# Tuning a nanobody against ribosomal protein bL17

The target was bL17, a protein of the large subunit of the bacterial ribosome. The site covered several of its beta strands, along with neighbouring loops and part of a helix.

Target sequence: MRHGKAHRKLGRTSAHRTAMFANMSASLIKHEQIVTTLPKAKELRPFVEKLVTLAKRGDLHARRQAISIVRDVEQVGKLFAAIGPRYKERQGGYIRVLKAGFRYGDNAPLAVIEFVDRDVSAKGKDSGPVYSNDSDD

Starting nanobody (VHH) sequence: QVQLQESGGGLVQAGGSLRLSCAASGYTPGIDLMGWYRQAPGKEREFVAAINRRQRPDYADSVKGRFTISRDNAKNTVYLQMNSLKPEDTAVYYCAAIDEGGRVEFAYWGQGTQVTVSS

Folding the sequences together gives this model.
Amino acid sequence: MRHGKAHRKLGRTSAHRTAMFANMSASLIKHEQIVTTLPKAKELRPFVEKLVTLAKRGDLHARRQAISIVRDVEQVGKLFAAIGPRYKERQGGYIRVLKAGFRYGDNAPLAVIEFVDRDVSAKGKDSGPVYSNDSDD
Amino acid sequence: QVQLQESGGGLVQAGGSLRLSCAASGYTPGIDLMGWYRQAPGKEREFVAAINRRQRPDYADSVKGRFTISRDNAKNTVYLQMNSLKPEDTAVYYCAAIDEGGRVEFAYWGQGTQVTVSS
């Protein structure tokens, strides 16, 4: 249990970050490319690469684990049906992070995070707003 | 939808120069960052340079001092002046723009323009 210590405050922060990365993962799976800050992209990359590794296994246990992480059954369906098979012969390196310069206004370093060999038609076509900031739950 | 049109690629001898241009058109009210990326055969796409609308550039170490990025905000056009070209610069060069108008931010890629540097 993550209660009863200073970790509760950090755990609440960690739960917020976990929900954020779950949502960002769903967006990345859906669109196969998103833009975020460079630090978030660097953290998101290993997070999503673990999900691809689960999808390459393809078994029911791996699927259940992926659903618990992403919390979006539709995008986990895409992950297992399309993305896992796409990278079956690749050993890691499914995600690239590319610097994108500095955002006007706050000079935040931005990055593009995307699947290597992505489906370019997936970007933005049916997404409306997803998660554009760190909102509280 | 943002559309990007690259031009200026071609064949050049080592030590030569090329200037790439990329115009963004269509729905563009949120474009802050524009940039250039490249992908050589059998390699991953890599960052070359980017510039924001306050004209702040950023460069990959491998091109600093040889390449200069600039932009015309009124035309939503980015340029890449490539000097002292080396065979290692041979790649398809992609223009990119980041549209920050929606809640999910995307990069838009052009179709690419081939740059070939012969020794």

All structures and outcomes here came from computational prediction and assessment of the interface, not from measurement. Residues are numbered sequentially along each chain, without an antibody numbering scheme.

## CDR2 beside target Phe102 and Tyr104

The first design carried p.Asn52Asp. In the binder's CDR2, Asn52 had hydrogen-bonded to the backbone of target Phe102. The predicted interface after this swap was far less stable than the starting one. Asp52 held no steady contact, and the losses spread as far as the salt bridge between binder Glu44 and target Arg96. Aspartate resembles asparagine in shape but is charged and lacks its hydrogen-bond donor, which probably mattered here.

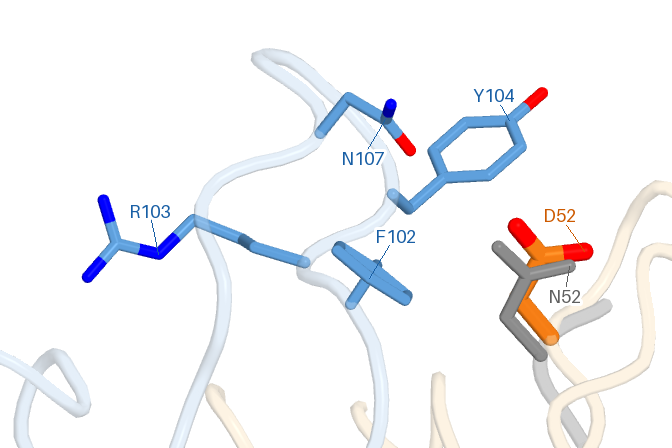
The p.Asn52Asp swap, with the old side chain in gray, the new one in orange, and target Phe102, Arg103, Tyr104 and Asn107 in blue. Each close-up shows one of several predicted models, with close polar atoms joined by dashes; the text follows the consensus of the predictions, so the two can differ.

Next, p.Asn52Pro replaced the same hydrogen-bonding asparagine. The prediction flagged a large affinity loss against the start. No reliable bound structure emerged, so any explanation is tentative, but proline also lacks the donor and could have distorted the loop.

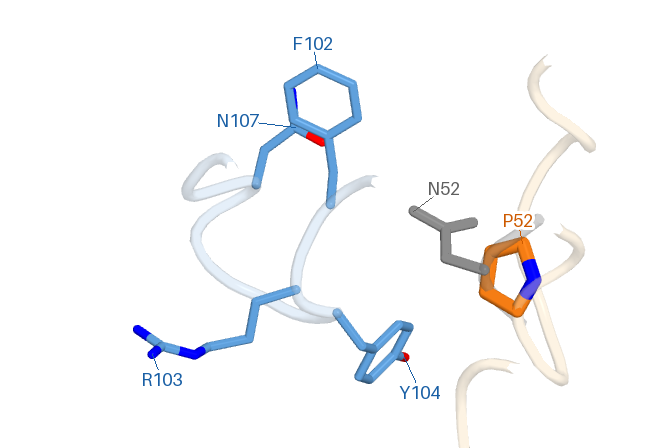
The p.Asn52Pro swap beside target Phe102, Arg103, Tyr104 and Asn107.

One position along, p.Arg53Tyr changed an arginine that lay against target Tyr104. Predicted affinity showed no real departure from the start, which remained the best design so far. Tyr53 found no lasting partner, suggesting that the original contact had been worth little.

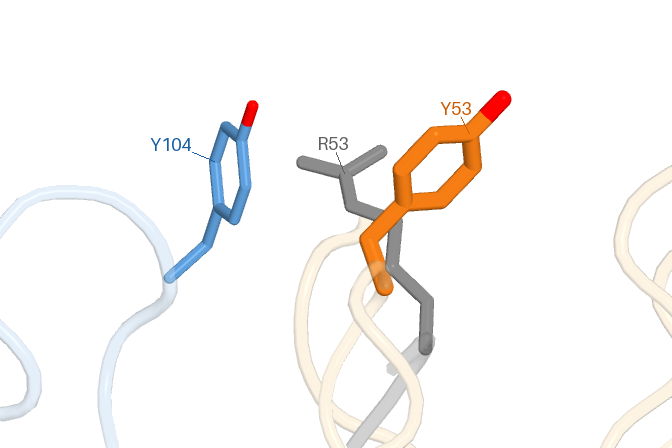
The p.Arg53Tyr swap with target Tyr104.

## CDR3 along the target's Val35 strand

In CDR3, p.Ile98Trp enlarged a side chain that rested on target Val35. With this swap made, the starting design was still expected to be the better binder. Trp98 kept that contact and reached target Ala100, while binder Leu33 lost its hold on the same alanine. The bulky ring may have crowded its neighbour.

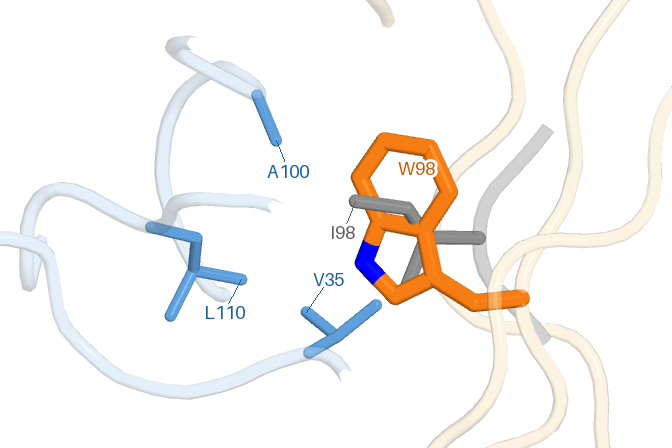
The p.Ile98Trp swap among target Val35, Ala100 and Leu110.

The p.Glu105Trp swap replaced a glutamate that touched target Val35 and formed a backbone-to-backbone hydrogen bond with it. With tryptophan included, the nanobody was predicted to outbind the start, and the swap was carried forward. Trp105 preserved those interactions and extended to target Arg103 and Leu110. Its broad ring probably covered this largely nonpolar patch better than a carboxylate could.

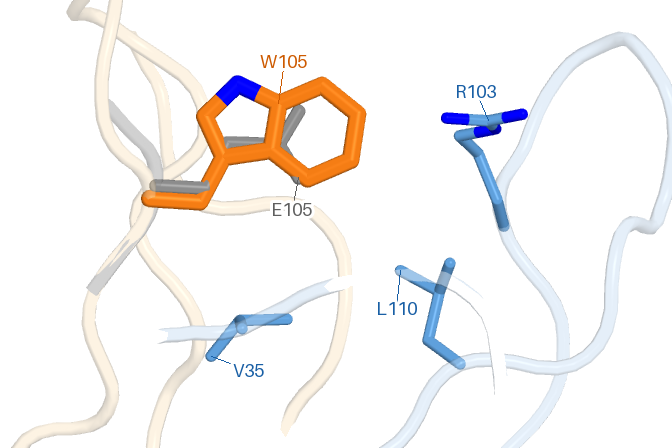
The p.Glu105Trp swap with target Val35, Arg103 and Leu110.

On that new background, p.Val104Ser altered a valine that leaned on target Ile34. Its modelled effect was to weaken binding, so valine stayed. Ser104 made no consistent contact, presumably because a small polar side chain was a poor partner for isoleucine.

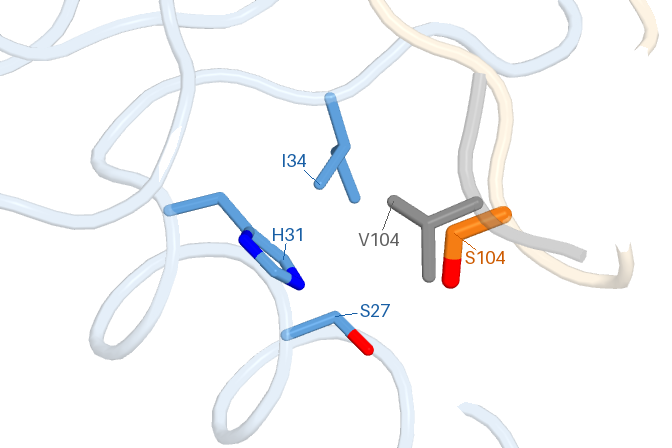
The p.Val104Ser swap near target Ser27, His31 and Ile34.

Then came p.Ala107Pro. Binder Ala107 had touched target Val112 and made backbone hydrogen bonds to target Gln33 and Lys123. The computed interface was more stable afterwards, making this the best design so far. Pro107 lost the bond to Gln33, as expected without a backbone NH, but kept the one to Lys123 and nestled against target Gln33, Val35 and Val112. Binder Trp109 now hydrogen-bonded to Gln33, although Trp105 slipped off target Arg103 and Leu110. Closer packing and a stiffer loop plausibly outweighed the losses.

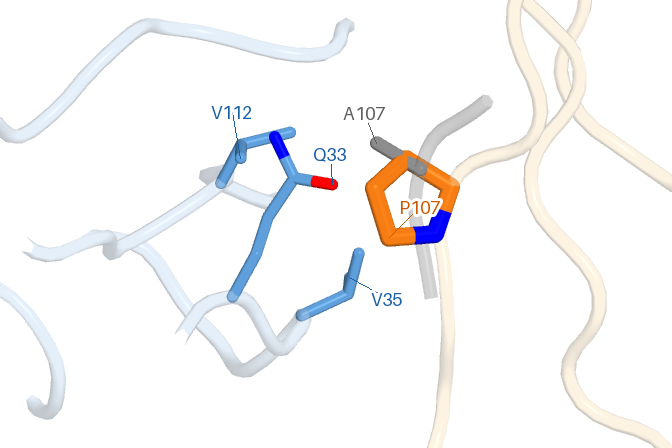
The p.Ala107Pro swap with target Gln33, Val35 and Val112.

## Around target Arg103 and its neighbours

With Trp105 and Pro107 in place, p.Glu100Leu changed a CDR3 glutamate lying against target Arg103. The prediction indicated essentially no affinity change, and the swap was set aside. Leu100 touched both Arg103 and Leu110 on the target, so added nonpolar contact may have merely offset the loss of a favourable charge.

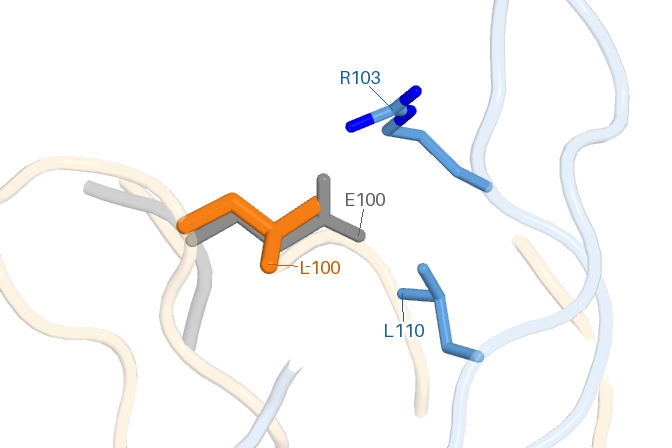
The p.Glu100Leu swap beside target Arg103 and Leu110.

In CDR2, p.Arg54Gly removed a side chain that contacted target Tyr104. Computed affinity stayed level with the best design so far, which was retained. Gly54 only grazed the tyrosine, while binder Asn52 gained contact with it. The arginine seemed dispensable.

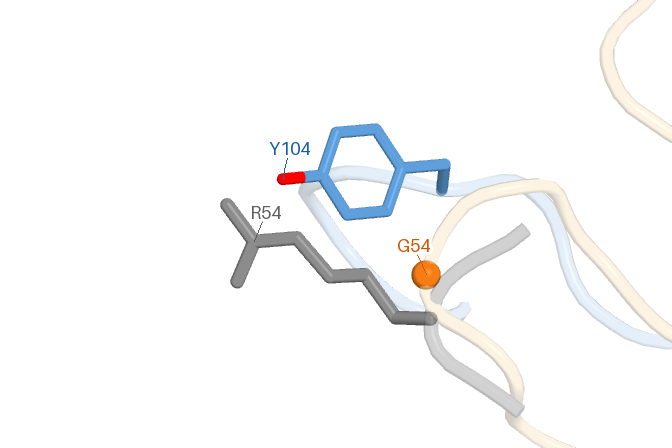
The p.Arg54Gly swap with target Tyr104.

The following design combined p.Leu33Val/p.Pro107Ala. In CDR1, Leu33 had sat on target Gly101, Phe102 and Leu110, while binder Pro107 engaged target Gln33, Val35, Val112 and Lys123. With both swaps, the best design so far was matched in predicted binding, and neither was adopted. Val33 only brushed the target, and Ala107 recovered its hydrogen bond to target Gln33 but left Val35. Since alanine had been inferior to proline earlier, valine may have compensated, though it was not tested alone.

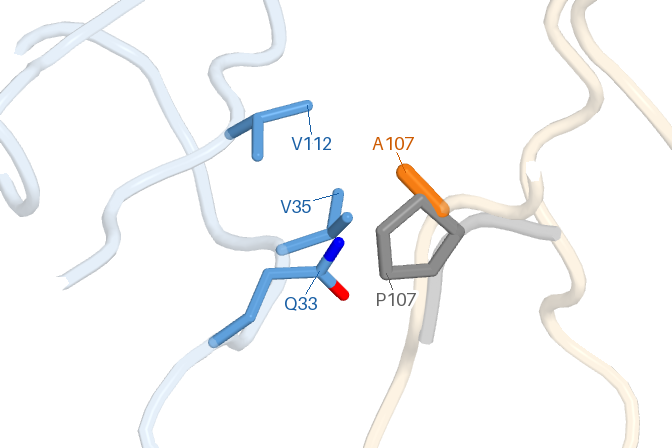
The p.Pro107Ala swap with target Gln33, Val35 and Val112.

The p.Arg56Lys swap changed a CDR2 arginine that touched target Phe102 and Asn107 and hydrogen-bonded to the latter. With lysine present, predicted binding closely tracked the best design so far, so arginine stayed. Lys56 touched both residues without the hydrogen bond, which therefore seemed to contribute little.

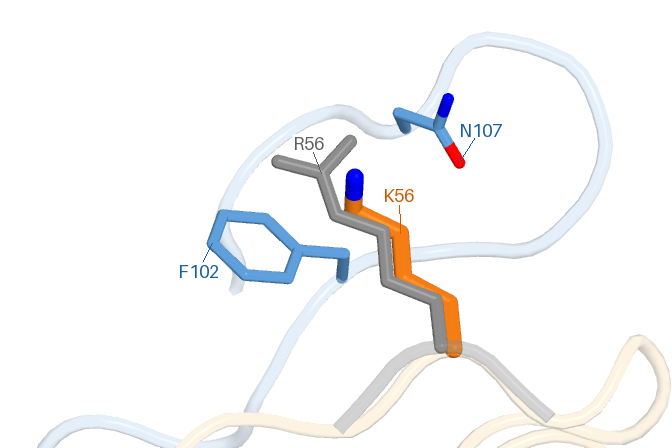
The p.Arg56Lys swap beside target Phe102 and Asn107.

In p.Arg53Lys, the residue replaced was again the arginine resting on target Tyr104. This left modelled binding about where it was, and the swap was not kept. Lys53 maintained the contact, but as tyrosine had done equally well without it, the position appeared tolerant.

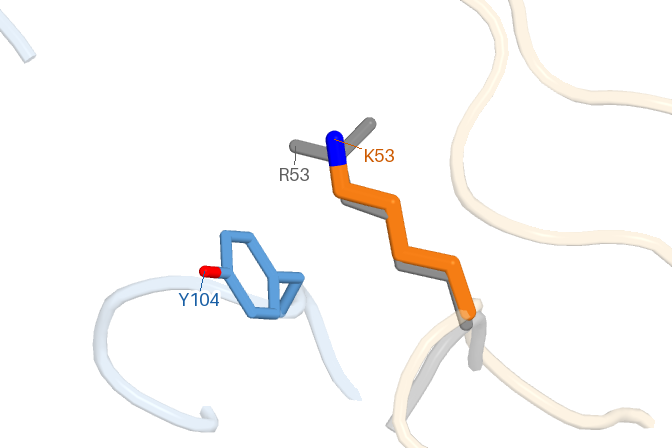
The p.Arg53Lys swap with target Tyr104.

## The target's His31 helix

Back in CDR3, p.Phe106Tyr added a hydroxyl to a ring seated against target His31, Lys123 and Gly124. The resulting interface was predicted to be less stable than that of the best design so far. Tyr106 hydrogen-bonded to His31 and still touched it, but lost the other partners. Accommodating the hydroxyl probably drew the ring away from the target's loop.

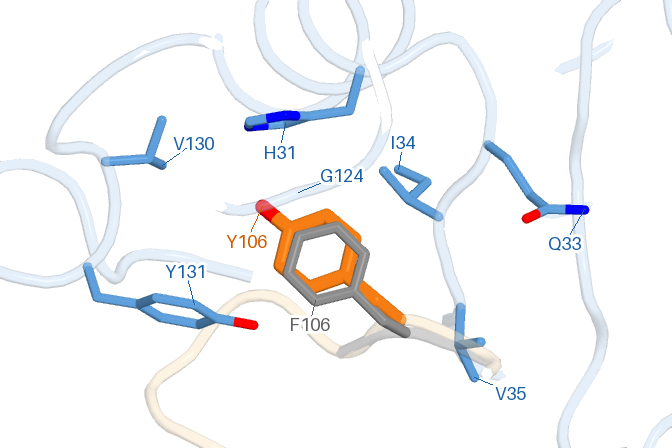
The p.Phe106Tyr swap amid target residues including His31, Ile34, Gly124 and Tyr131.

## CDR side chains facing target Lys99 to Leu110

The pair p.Ala50Arg/p.Asn52Trp changed a CDR2 alanine that skimmed target Ala100 and Gly101, together with the asparagine bonded to target Phe102. The prediction flagged a large affinity loss relative to the best design so far. The binder could not be placed with confidence. Crowding and the missing hydrogen bond were both plausible causes, but neither swap could be blamed individually.

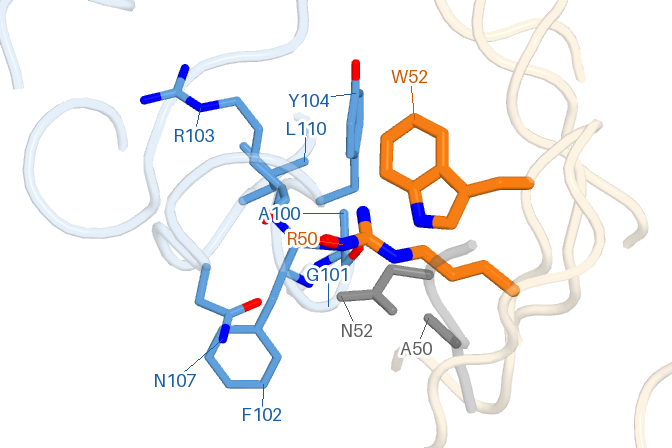
The p.Ala50Arg/p.Asn52Trp swaps with target Ala100 through Tyr104, Asn107 and Leu110.

With p.Asp58Tyr, the binder exchanged an aspartate that formed a salt bridge with target Lys99 and touched Phe102. Predicted affinity declined from the best design so far. Tyr58 lay on target Gly101 and Phe102, but the salt bridge was gone, as was binder Asn52's hydrogen bond to the target backbone. The extra ring contact apparently could not replace those polar interactions.

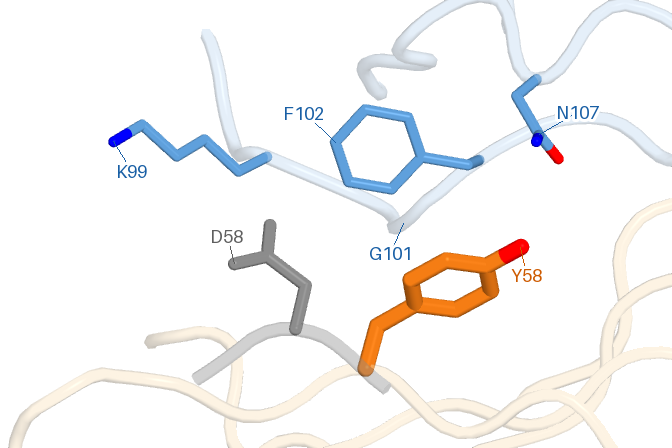
The p.Asp58Tyr swap near target Lys99, Gly101, Phe102 and Asn107.

In CDR1, p.Leu33Phe replaced the leucine on target Gly101, Phe102 and Leu110. Against this variant, the best design so far was expected to be much the better binder. Phe33 contacted target Ala100 instead, while binder Arg56 and Glu100 lost packing against target Asn107 and Arg103, respectively. The ring was probably too large to let its neighbours settle.

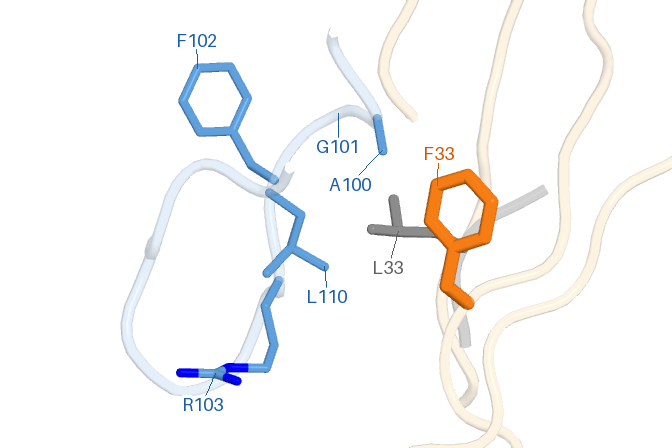
The p.Leu33Phe swap with target Ala100 through Arg103 and Leu110.

Another design, p.Leu33Val/p.Glu100Leu, changed that same leucine along with the glutamate on target Arg103. With both included, the nanobody was predicted to outbind the best design so far, and both were carried forward. Val33 made only glancing contact, while Leu100 lay against target Arg103 and Leu110. Binder Asp32 gained contact with target Arg103, and binder Asn52 settled against target Phe102 and hydrogen-bonded to Asn107. Because Leu100 alone had been neutral, valine appeared to matter, at least in its company. A smaller residue at binder position 33 may have let the surrounding loops fit better, consistent with both the phenylalanine result and the earlier valine pair.

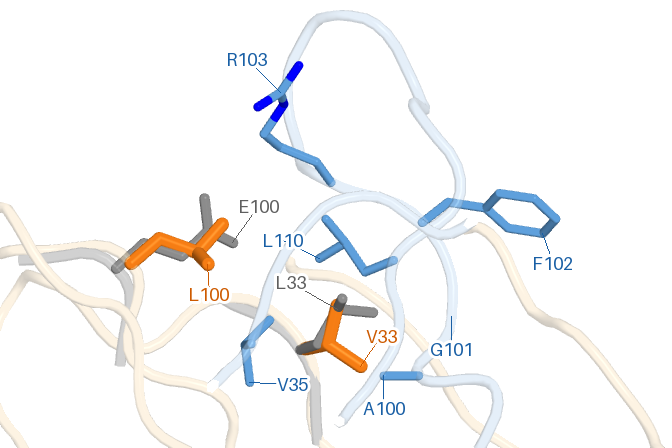
The p.Leu33Val/p.Glu100Leu swaps with target Val35, Ala100 through Arg103 and Leu110.

On that background, p.Arg54Ile replaced an arginine lying against target Tyr104. It left predicted binding essentially unchanged and was not adopted. Ile54 still touched the tyrosine, although the contacts just gained by binder Asp32 and Asn52 disappeared. The contacts did not explain why that cost nothing, but glycine had been tolerated here too.

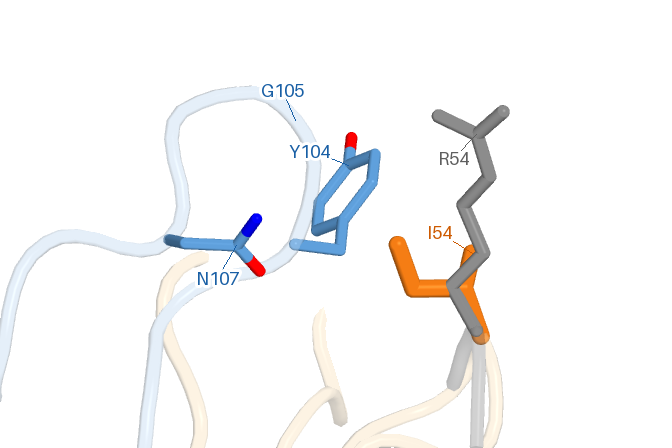
The p.Arg54Ile swap beside target Tyr104, Gly105 and Asn107.

## The interface as a whole

The best design overall carried p.Leu33Val/p.Glu100Leu/p.Glu105Trp/p.Ala107Pro. It was predicted to bind far better than the start, with a confidently modelled interface.

Final sequence: QVQLQESGGGLVQAGGSLRLSCAASGYTPGIDVMGWYRQAPGKEREFVAAINRRQRPDYADSVKGRFTISRDNAKNTVYLQMNSLKPEDTAVYYCAAIDLGGRVWFPYWGQGTQVTVSS

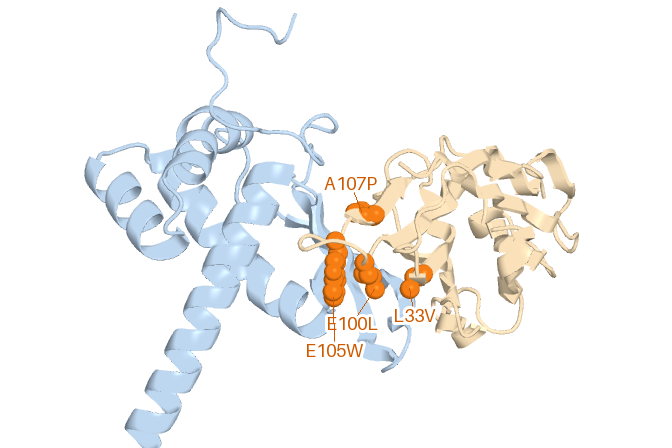
The whole final complex, with the target in pale blue, the binder in pale orange and the side chains that differ from the start as orange spheres.

For this target, the predictions favoured a largely nonpolar CDR3 along the Val35 strand. On the binder, that meant isoleucine at 98, valine at 104, tryptophan at 105 with its backbone paired to the strand, phenylalanine at 106 and proline at 107. They also favoured compact Val33 combined with Leu100.

The preferred polar anchors were binder Asn52, bonded to the backbone of target Phe102, and binder Asp58, paired with target Lys99. Binder Asp32, Tyr37 and Glu44 also made polar contacts but were never varied, while positions 53, 54 and 56 tolerated the swaps tried.

The predictions argued against bulky rings at binder positions 33, 58 and 98, serine at 104, an added hydroxyl at 106, and every tested design that replaced Asn52.